Q: What is the target?

A: It is a CBS domain-containing protein from Archaea, or possibly one domain of it. The binder is a nanobody of 118 residues.

The target sequence: MEIVLEDKKVKDVMTVEVISVNISHPISKVISILSTRDVSGVVVVDNVGDVVGIISAMDIFKLFDGDKKVKLNYYAEDVMTPYTITIMPGADLYEAGRLMLENGIHRLVVTESPLRKRPIGIISSTDIIKEIKNLI

The starting binder: QVQLVETGGGLVQAGGSLRLSCATSGFTFRLNWYGWYRQAPGKERELVASIINAFFKFYADSVKGRFTISRDNAKNTISLEMNSLKPDDTAVYYCNIKRLLNPDYENWGQGTQVTVSS

Structure prediction before any mutation:
Amino acid sequence: MEIVLEDKKVKDVMTVEVISVNISHPISKVISILSTRDVSGVVVVDNVGDVVGIISAMDIFKLFDGDKKVKLNYYAEDVMTPYTITIMPGADLYEAGRLMLENGIHRLVVTESPLRKRPIGIISSTDIIKEIKNLI
Amino acid sequence: QVQLVETGGGLVQAGGSLRLSCATSGFTFRLNWYGWYRQAPGKERELVASIINAFFKFYADSVKGRFTISRDNAKNTISLEMNSLKPDDTAVYYCNIKRLLNPDYENWGQGTQVTVSS
């Protein structure tokens, strides 16, 4: 038995509602978003709206550095995982899965174009796995 | 217009310490990879350490545990604390900047000599 992933596009599977913060927003805003919205990560954008990184719960746990106190005097850019790896909405799920594997990451920000890195979606490894299940 | 100026080099005995500093100007300090590279005579320039934010740093295996890279946003400076120095650390050390979203946009300082005597 084999399935065909190359006919499925990132845009067909991705989460379209992207929640983002600016590089200068306080980390407390990111924590609030992660705690109240059903999202696995918050996209970080620069002043023109281009993706520069992402913050997940694991990124927040970097603040657990010693004292059993959580210091919150950081901006989003200080804590984010910096991202230079994005994907186009027209790419197929096989390409998305390979890119995740090759770079050791579990999420890709979907951008409007290679030159304008405006976030239009997020695709995760779980999104791909769900589509694989739907095809078996 | 973009300027990177390294300071803090010098002669030190093996086992000693130095602190390099890179003063930056003429560009937006944020959203850049800052690196320290070194080049020994007759060798290729190599990455020693790089930093983009407080929690995302990389080190060459040869310097892990001995060198610490840091950045000071208020002073627009990047530092390299070098401890337990070895003769093999002898090189010209260069500060480097690459923009996060356009890494082909790259600038270098003039370099500072570090010499570690045995």

Q: Where is the site?

A: It is mostly loops, including the target's Ile23 and Ser24, the stretch from Asp46 to Asp50 and the run from Met80 to Thr84. Val52 lies on a strand, while Lys62, Leu63 and Glu77 to Val79 are helical. Numbering is sequential along each chain, with no antibody scheme.

All the structures and binding changes here are computational predictions, not observations. Each step makes one mutation in the parent sequence, meaning the best binder so far.

Q: Is this binder improved by aspartate in place of Arg30, in CDR1?

A: It appears not; predicted binding worsens sharply. Arg30 rests against the target's Ile23 and Glu77, hydrogen-bonds to Ser24 and forms a salt bridge with Glu77. The variant cannot be placed reliably, but a short, negative side chain would presumably lose that reach and repel the glutamate.

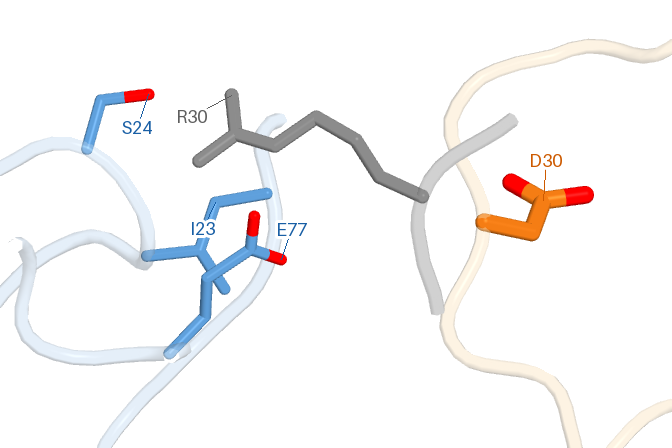
Aspartate in place of Arg30, overlaid on the parent's pose, with the old side chain gray, the new one orange and the target's Ile23, Ser24 and Glu77 blue. In every panel, a dashed line is a polar contact in that particular model; the description keeps to bonds found in a majority of the models.

Q: Consider tyrosine in place of Trp33, also in CDR1. Does it raise, lower or preserve binding?

A: It lowers predicted binding. Trp33 lies against the target's Pro82, and proline rings pair well with aromatic faces. Tyrosine's smaller ring may cover it less well, though the variant's position is uncertain.

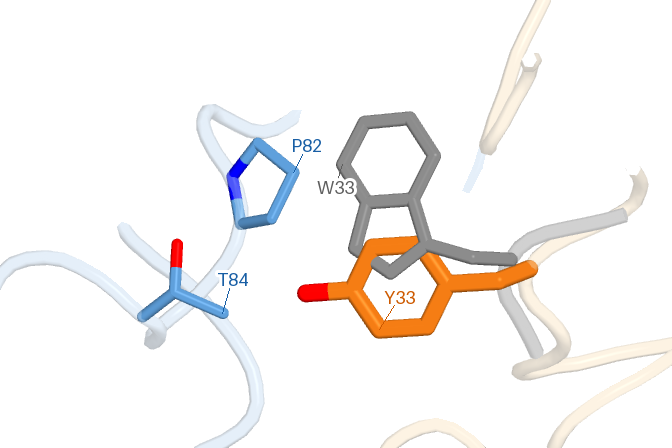
Tyrosine in place of Trp33, with the target's Pro82 and Thr84.

Q: What's the binding outcome of proline in place of Leu100, in CDR3?

A: A predicted reduction. Leu100 spans the target's Val52, Pro82 and Thr84. No dependable arrangement emerges with proline, which probably lacks the reach and may also distort the loop.

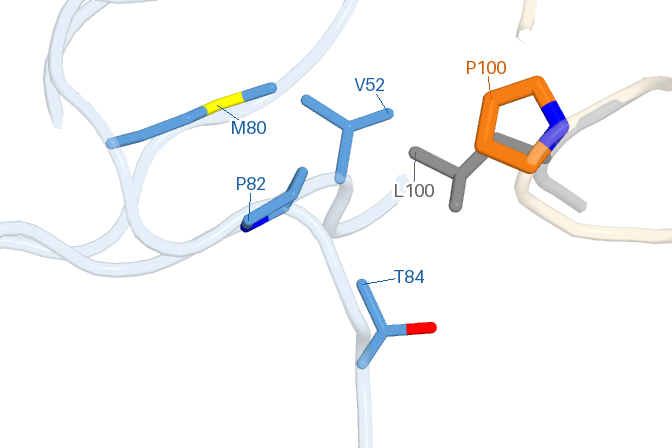
Proline in place of Leu100, with the target's Val52, Met80, Pro82 and Thr84.

Q: If we put leucine in place of Asn53, in CDR2, do we lose affinity?

A: Yes, predicted affinity falls steeply. Asn53 hydrogen-bonds to the target's backbone at Glu77 and Met80 and leans on Asp78. Leucine is similar in size, but its side chain cannot make hydrogen bonds, which may be why the variant finds no clear fit.

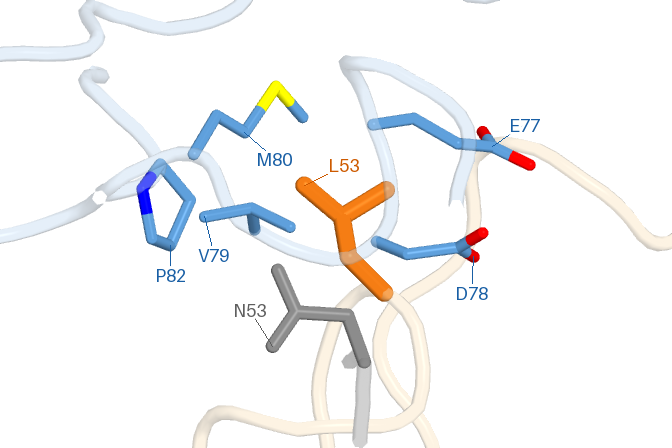
Leucine in place of Asn53, overlaid on the parent's pose, with the target's Glu77, Asp78 and Met80.

Q: Does threonine in place of Leu101, in CDR3, make the binder stick better?

A: No, predicted binding stays roughly where it was. Leu101 sits against the target's Val52, whereas threonine only grazes it. That hydrophobic contact seems to contribute little, and the parent sequence keeps leucine.

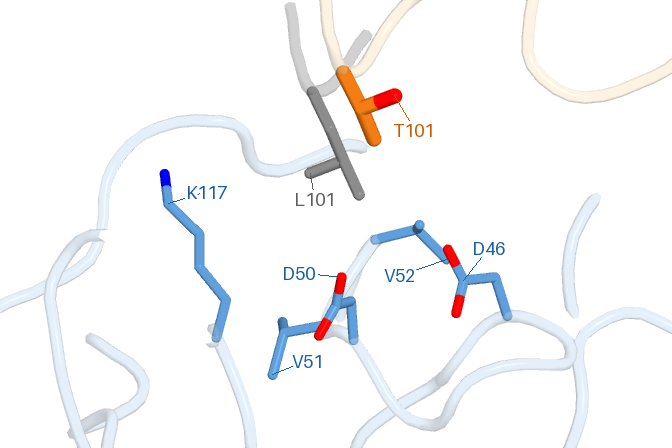
Threonine in place of Leu101, with the target's Asp46, Asp50 and Val52.

Q: Is the binder improved by threonine in place of Ile52, in CDR2?

A: It appears not; predicted binding is much worse. The binder's Ile52 meets the target's Pro82. The variant's placement is unresolved, but threonine is smaller and brings a hydroxyl to a spot that seems to prefer nonpolar surface.

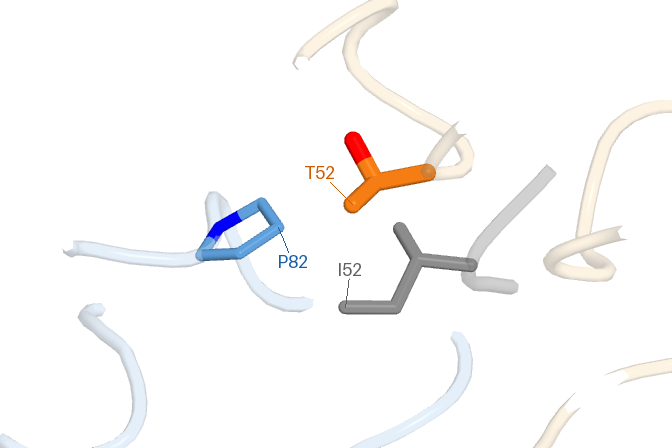
Threonine in place of Ile52, with the target's Pro82.

Q: Consider lysine in place of Leu100. Does binding rise, fall or hold?

A: It is predicted to fall. Lysine is long enough, but it trades leucine's branched, oily tip for a charge, probably a poor match for the target's Val52, Pro82 and Thr84. Its own contacts cannot be assigned with confidence.

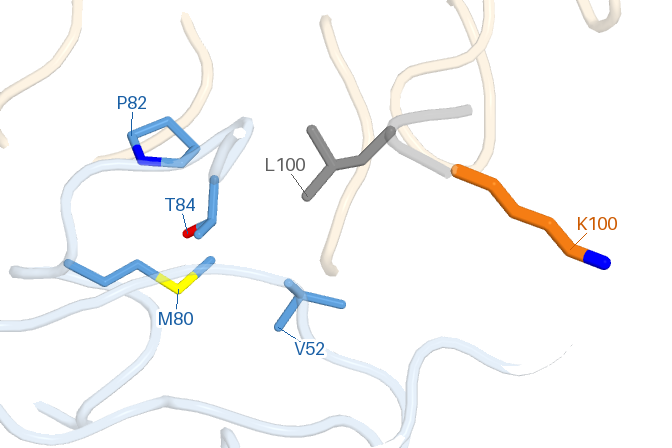
Lysine in place of Leu100, with the target's Val52, Pro82 and Thr84.

Q: What's the outcome of alanine in place of Leu100?

A: A large predicted reduction, again without a trustworthy structure. A lone methyl group could hardly span the three target residues that leucine covers, so being nonpolar is apparently not enough.

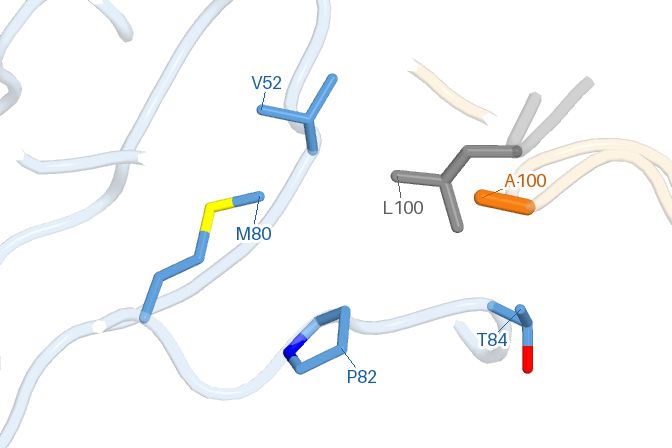
Alanine in place of Leu100, with the target's Val52, Pro82 and Thr84.

Q: If we put tyrosine in place of Phe55, in CDR2, do we lose affinity?

A: Yes, computed affinity falls. Phe55 nestles among the target's Lys62, Leu63, Tyr74 and Val79. Tyrosine adds only a hydroxyl, which may crowd this largely hydrophobic niche or lack a partner there. The variant's geometry is too uncertain to say.

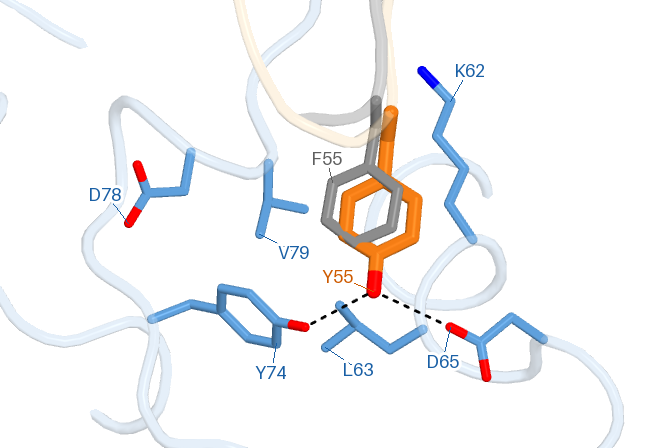
Tyrosine in place of Phe55, with the target's Lys62, Leu63, Tyr74 and Val79.

Q: Does phenylalanine in place of Ile52 make the binder stick better?

A: Yes, it improves predicted binding. Isoleucine engages only the target's Pro82, while the ring reaches Met80 too. The binder's Asn53 also gains a hydrogen bond to the backbone of Asp78, although its Phe55 loses contact with Val79. Broader nonpolar coverage plausibly drives the gain, consistent with threonine's poor showing. Phe52 joins the parent sequence.

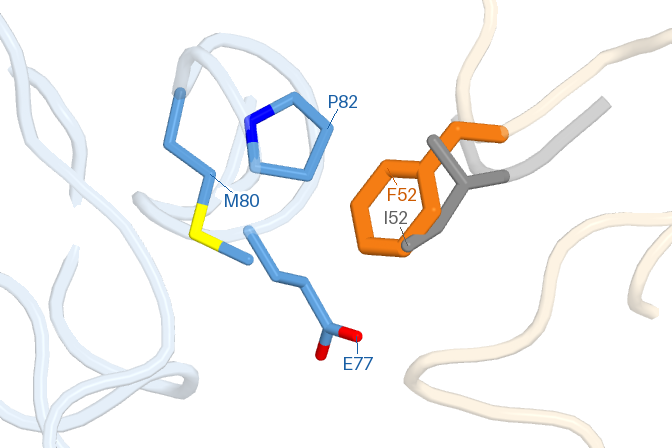
Phenylalanine in place of Ile52, with the target's Met80 and Pro82.

Q: Is the binder improved by lysine in place of Leu101?

A: It appears so, by prediction. Lysine keeps leucine's contact with the target's Val52 and extends to Asp46 and Asp50, forming salt bridges with both. Since threonine changed little here, the benefit probably comes from charge pairing. Lys101 is carried forward alongside Phe52.

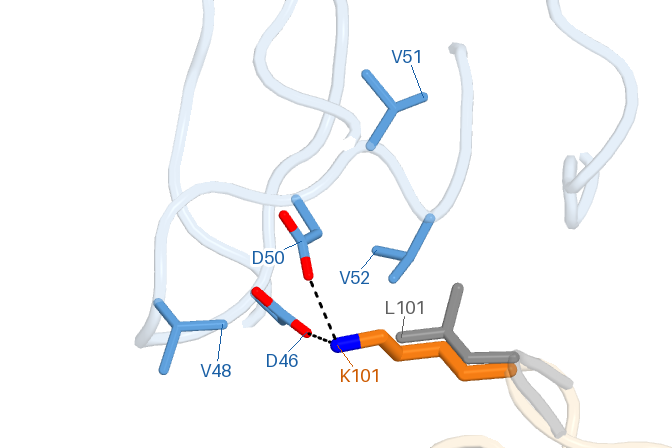
Lysine in place of Leu101, with the target's Asp46, Asp50 and Val52.

Q: Consider glutamine in place of Asn53. Does it raise, lower or preserve binding?

A: It lowers predicted binding. Asn53 now hydrogen-bonds to the target's backbone at Glu77, Asp78 and Met80, but glutamine merely brushes Glu77 and Asp78. Elsewhere, the binder's Leu31 picks up Glu77 and its Lys101 fits less closely against Asp50. One extra carbon seems to put the same amide out of register.

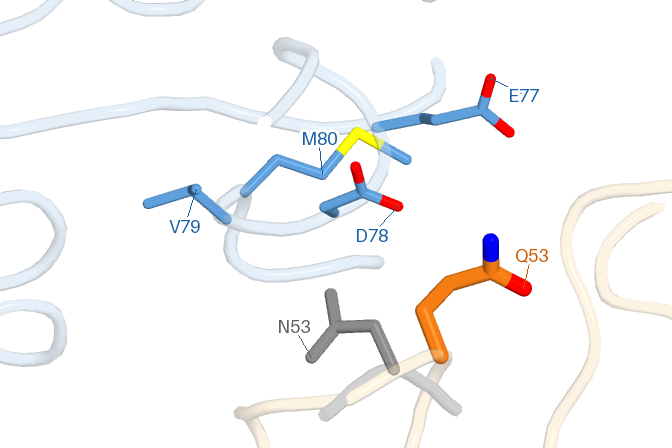
Glutamine in place of Asn53, with the target's Glu77, Asp78 and Met80.

Q: What's the binding outcome of asparagine in place of Leu100?

A: A predicted reduction. Asparagine makes a hydrogen bond to the backbone of the target's Val52 but gives up leucine's snug fit against Val52, Pro82 and Thr84. The binder's Arg30 also slips off Ile23. The new bond apparently cannot repay those losses.

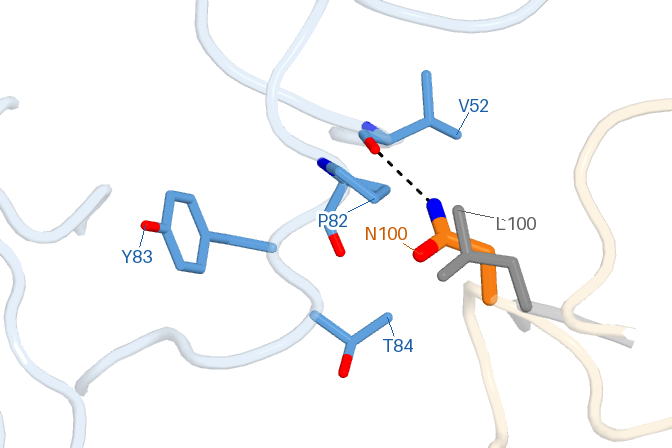
Asparagine in place of Leu100, with the target's Val52, Pro82 and Thr84.

Q: If we put proline in place of Ala54, in CDR2, do we lose affinity?

A: No, we are predicted to gain it. Alanine hardly reaches the target's Asp78, while proline settles against it. Proline also restricts the backbone, which might steady the loop between the binder's Asn53 and Phe55. Pro54 enters the parent sequence.

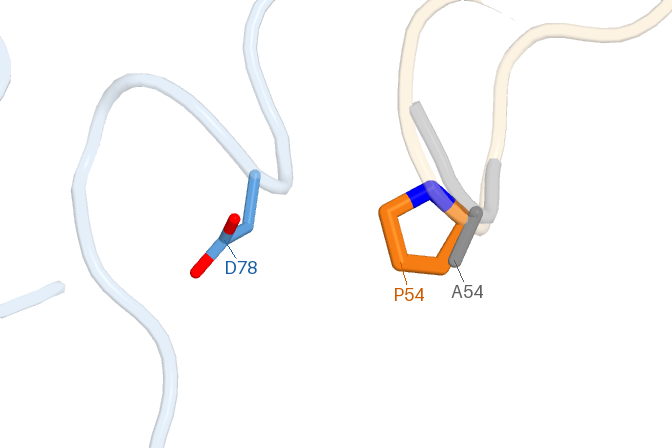
Proline in place of Ala54, with the target's Asp78.

Q: Does valine in place of Leu100 make the binder stick better?

A: No, it makes predicted binding worse. Valine retains the target's Val52 but loses Pro82 and Thr84. It is branched and hydrophobic like leucine, so its shorter reach is the likely problem.

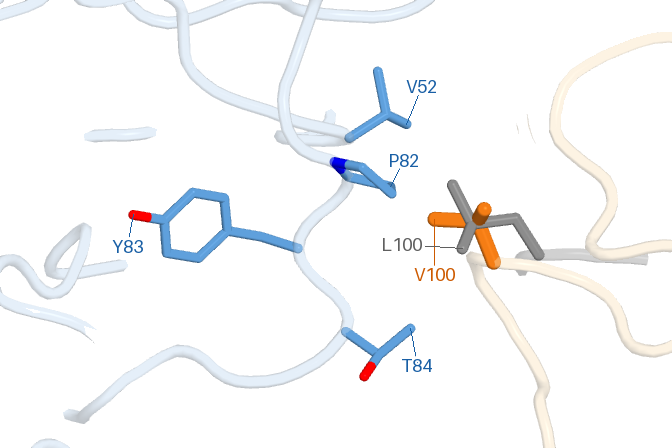
Valine in place of Leu100, with the target's Val52, Pro82 and Thr84.

Q: Is the binder improved by tyrosine in place of Asn53?

A: It appears not; predicted binding drops heavily. No convincing complex emerges, and a bulky ring is unlikely to reproduce asparagine's close hydrogen bonds to the target's backbone. Together with leucine and glutamine, this suggests that both size and polarity matter here.

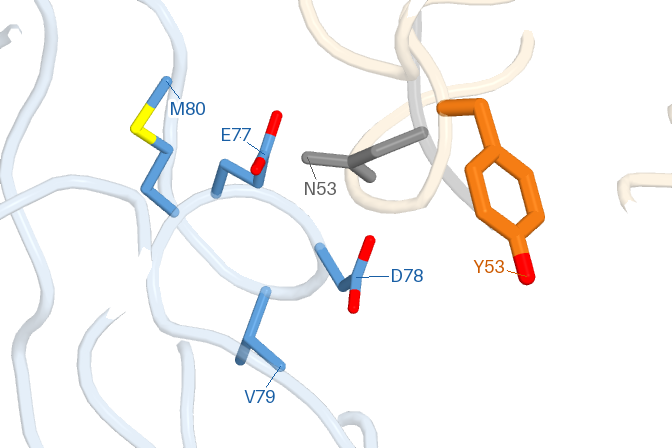
Tyrosine in place of Asn53, overlaid on the parent's pose, with the target's Glu77, Asp78 and Met80.

Q: Consider leucine in place of Pro103, in CDR3. Does binding rise, fall or hold?

A: It is predicted to hold about level. Neither residue makes lasting contact with the target, which probably explains the indifference. The parent sequence keeps proline.

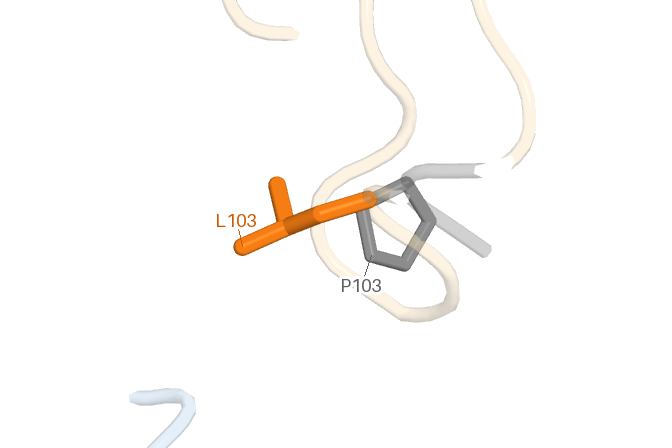
Leucine in place of Pro103, with no target residue near enough to draw.

Q: What's the outcome of tyrosine in place of Phe52?

A: A large predicted reduction. Both rings lie against the target's Met80 and Pro82, so the contacts do not explain it. Burying an unpartnered hydroxyl is one possibility, which would also fit the threonine result.

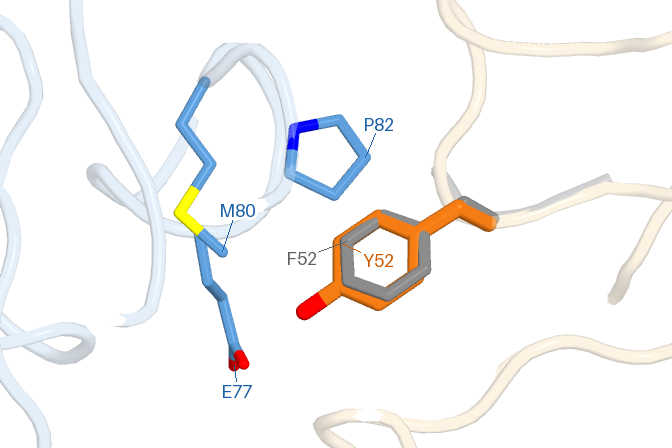
Tyrosine in place of Phe52, with the target's Met80 and Pro82.

Q: Which design comes out best overall?

A: The one with phenylalanine in place of Ile52, proline in place of Ala54 and lysine in place of Leu101. It is predicted to bind far better than the starting binder, though its modelled interface carries only moderate confidence.

Its sequence: QVQLVETGGGLVQAGGSLRLSCATSGFTFRLNWYGWYRQAPGKERELVASIFNPFFKFYADSVKGRFTISRDNAKNTISLEMNSLKPDDTAVYYCNIKRLKNPDYENWGQGTQVTVSS

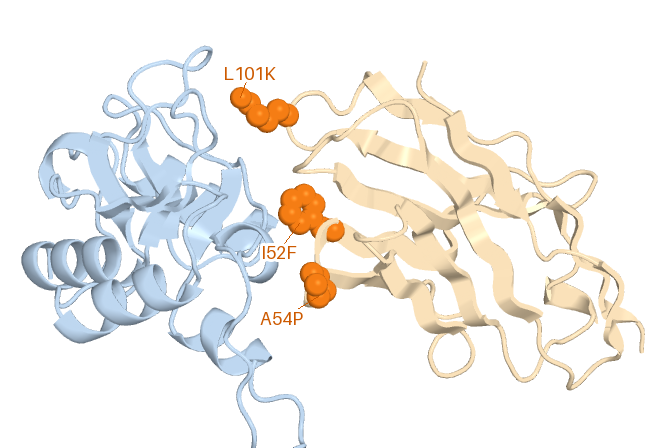
The whole final complex, with the target pale blue, the binder pale orange and the side chains that differ from the start as orange spheres.

Q: What does this target want from a binder?

A: The predictions favor a hydrophobic core around the target's Pro82, supplied by the binder's Trp33, Phe52 and Leu100. Phe52 extends it to Met80, and Leu100 to Val52 and Thr84. Nearby, Phe55 occupies the niche lined by the target's Lys62, Leu63, Tyr74 and Val79. The binder's Leu31 and Phe56 also make contact, but their importance is untested.

Around that core, they favor positive charges that reach the target's acids: the binder's Arg30 for Glu77, and Lys101 for Asp46 and Asp50. Position 53 does best with asparagine's short amide bonding to the target's backbone, and position 54 with proline against Asp78.

They disfavor a negative charge at binder position 30, a smaller ring at 33, hydroxyls at 52 or 55, a longer or nonpolar side chain at 53, and anything shorter or more polar than leucine at 100.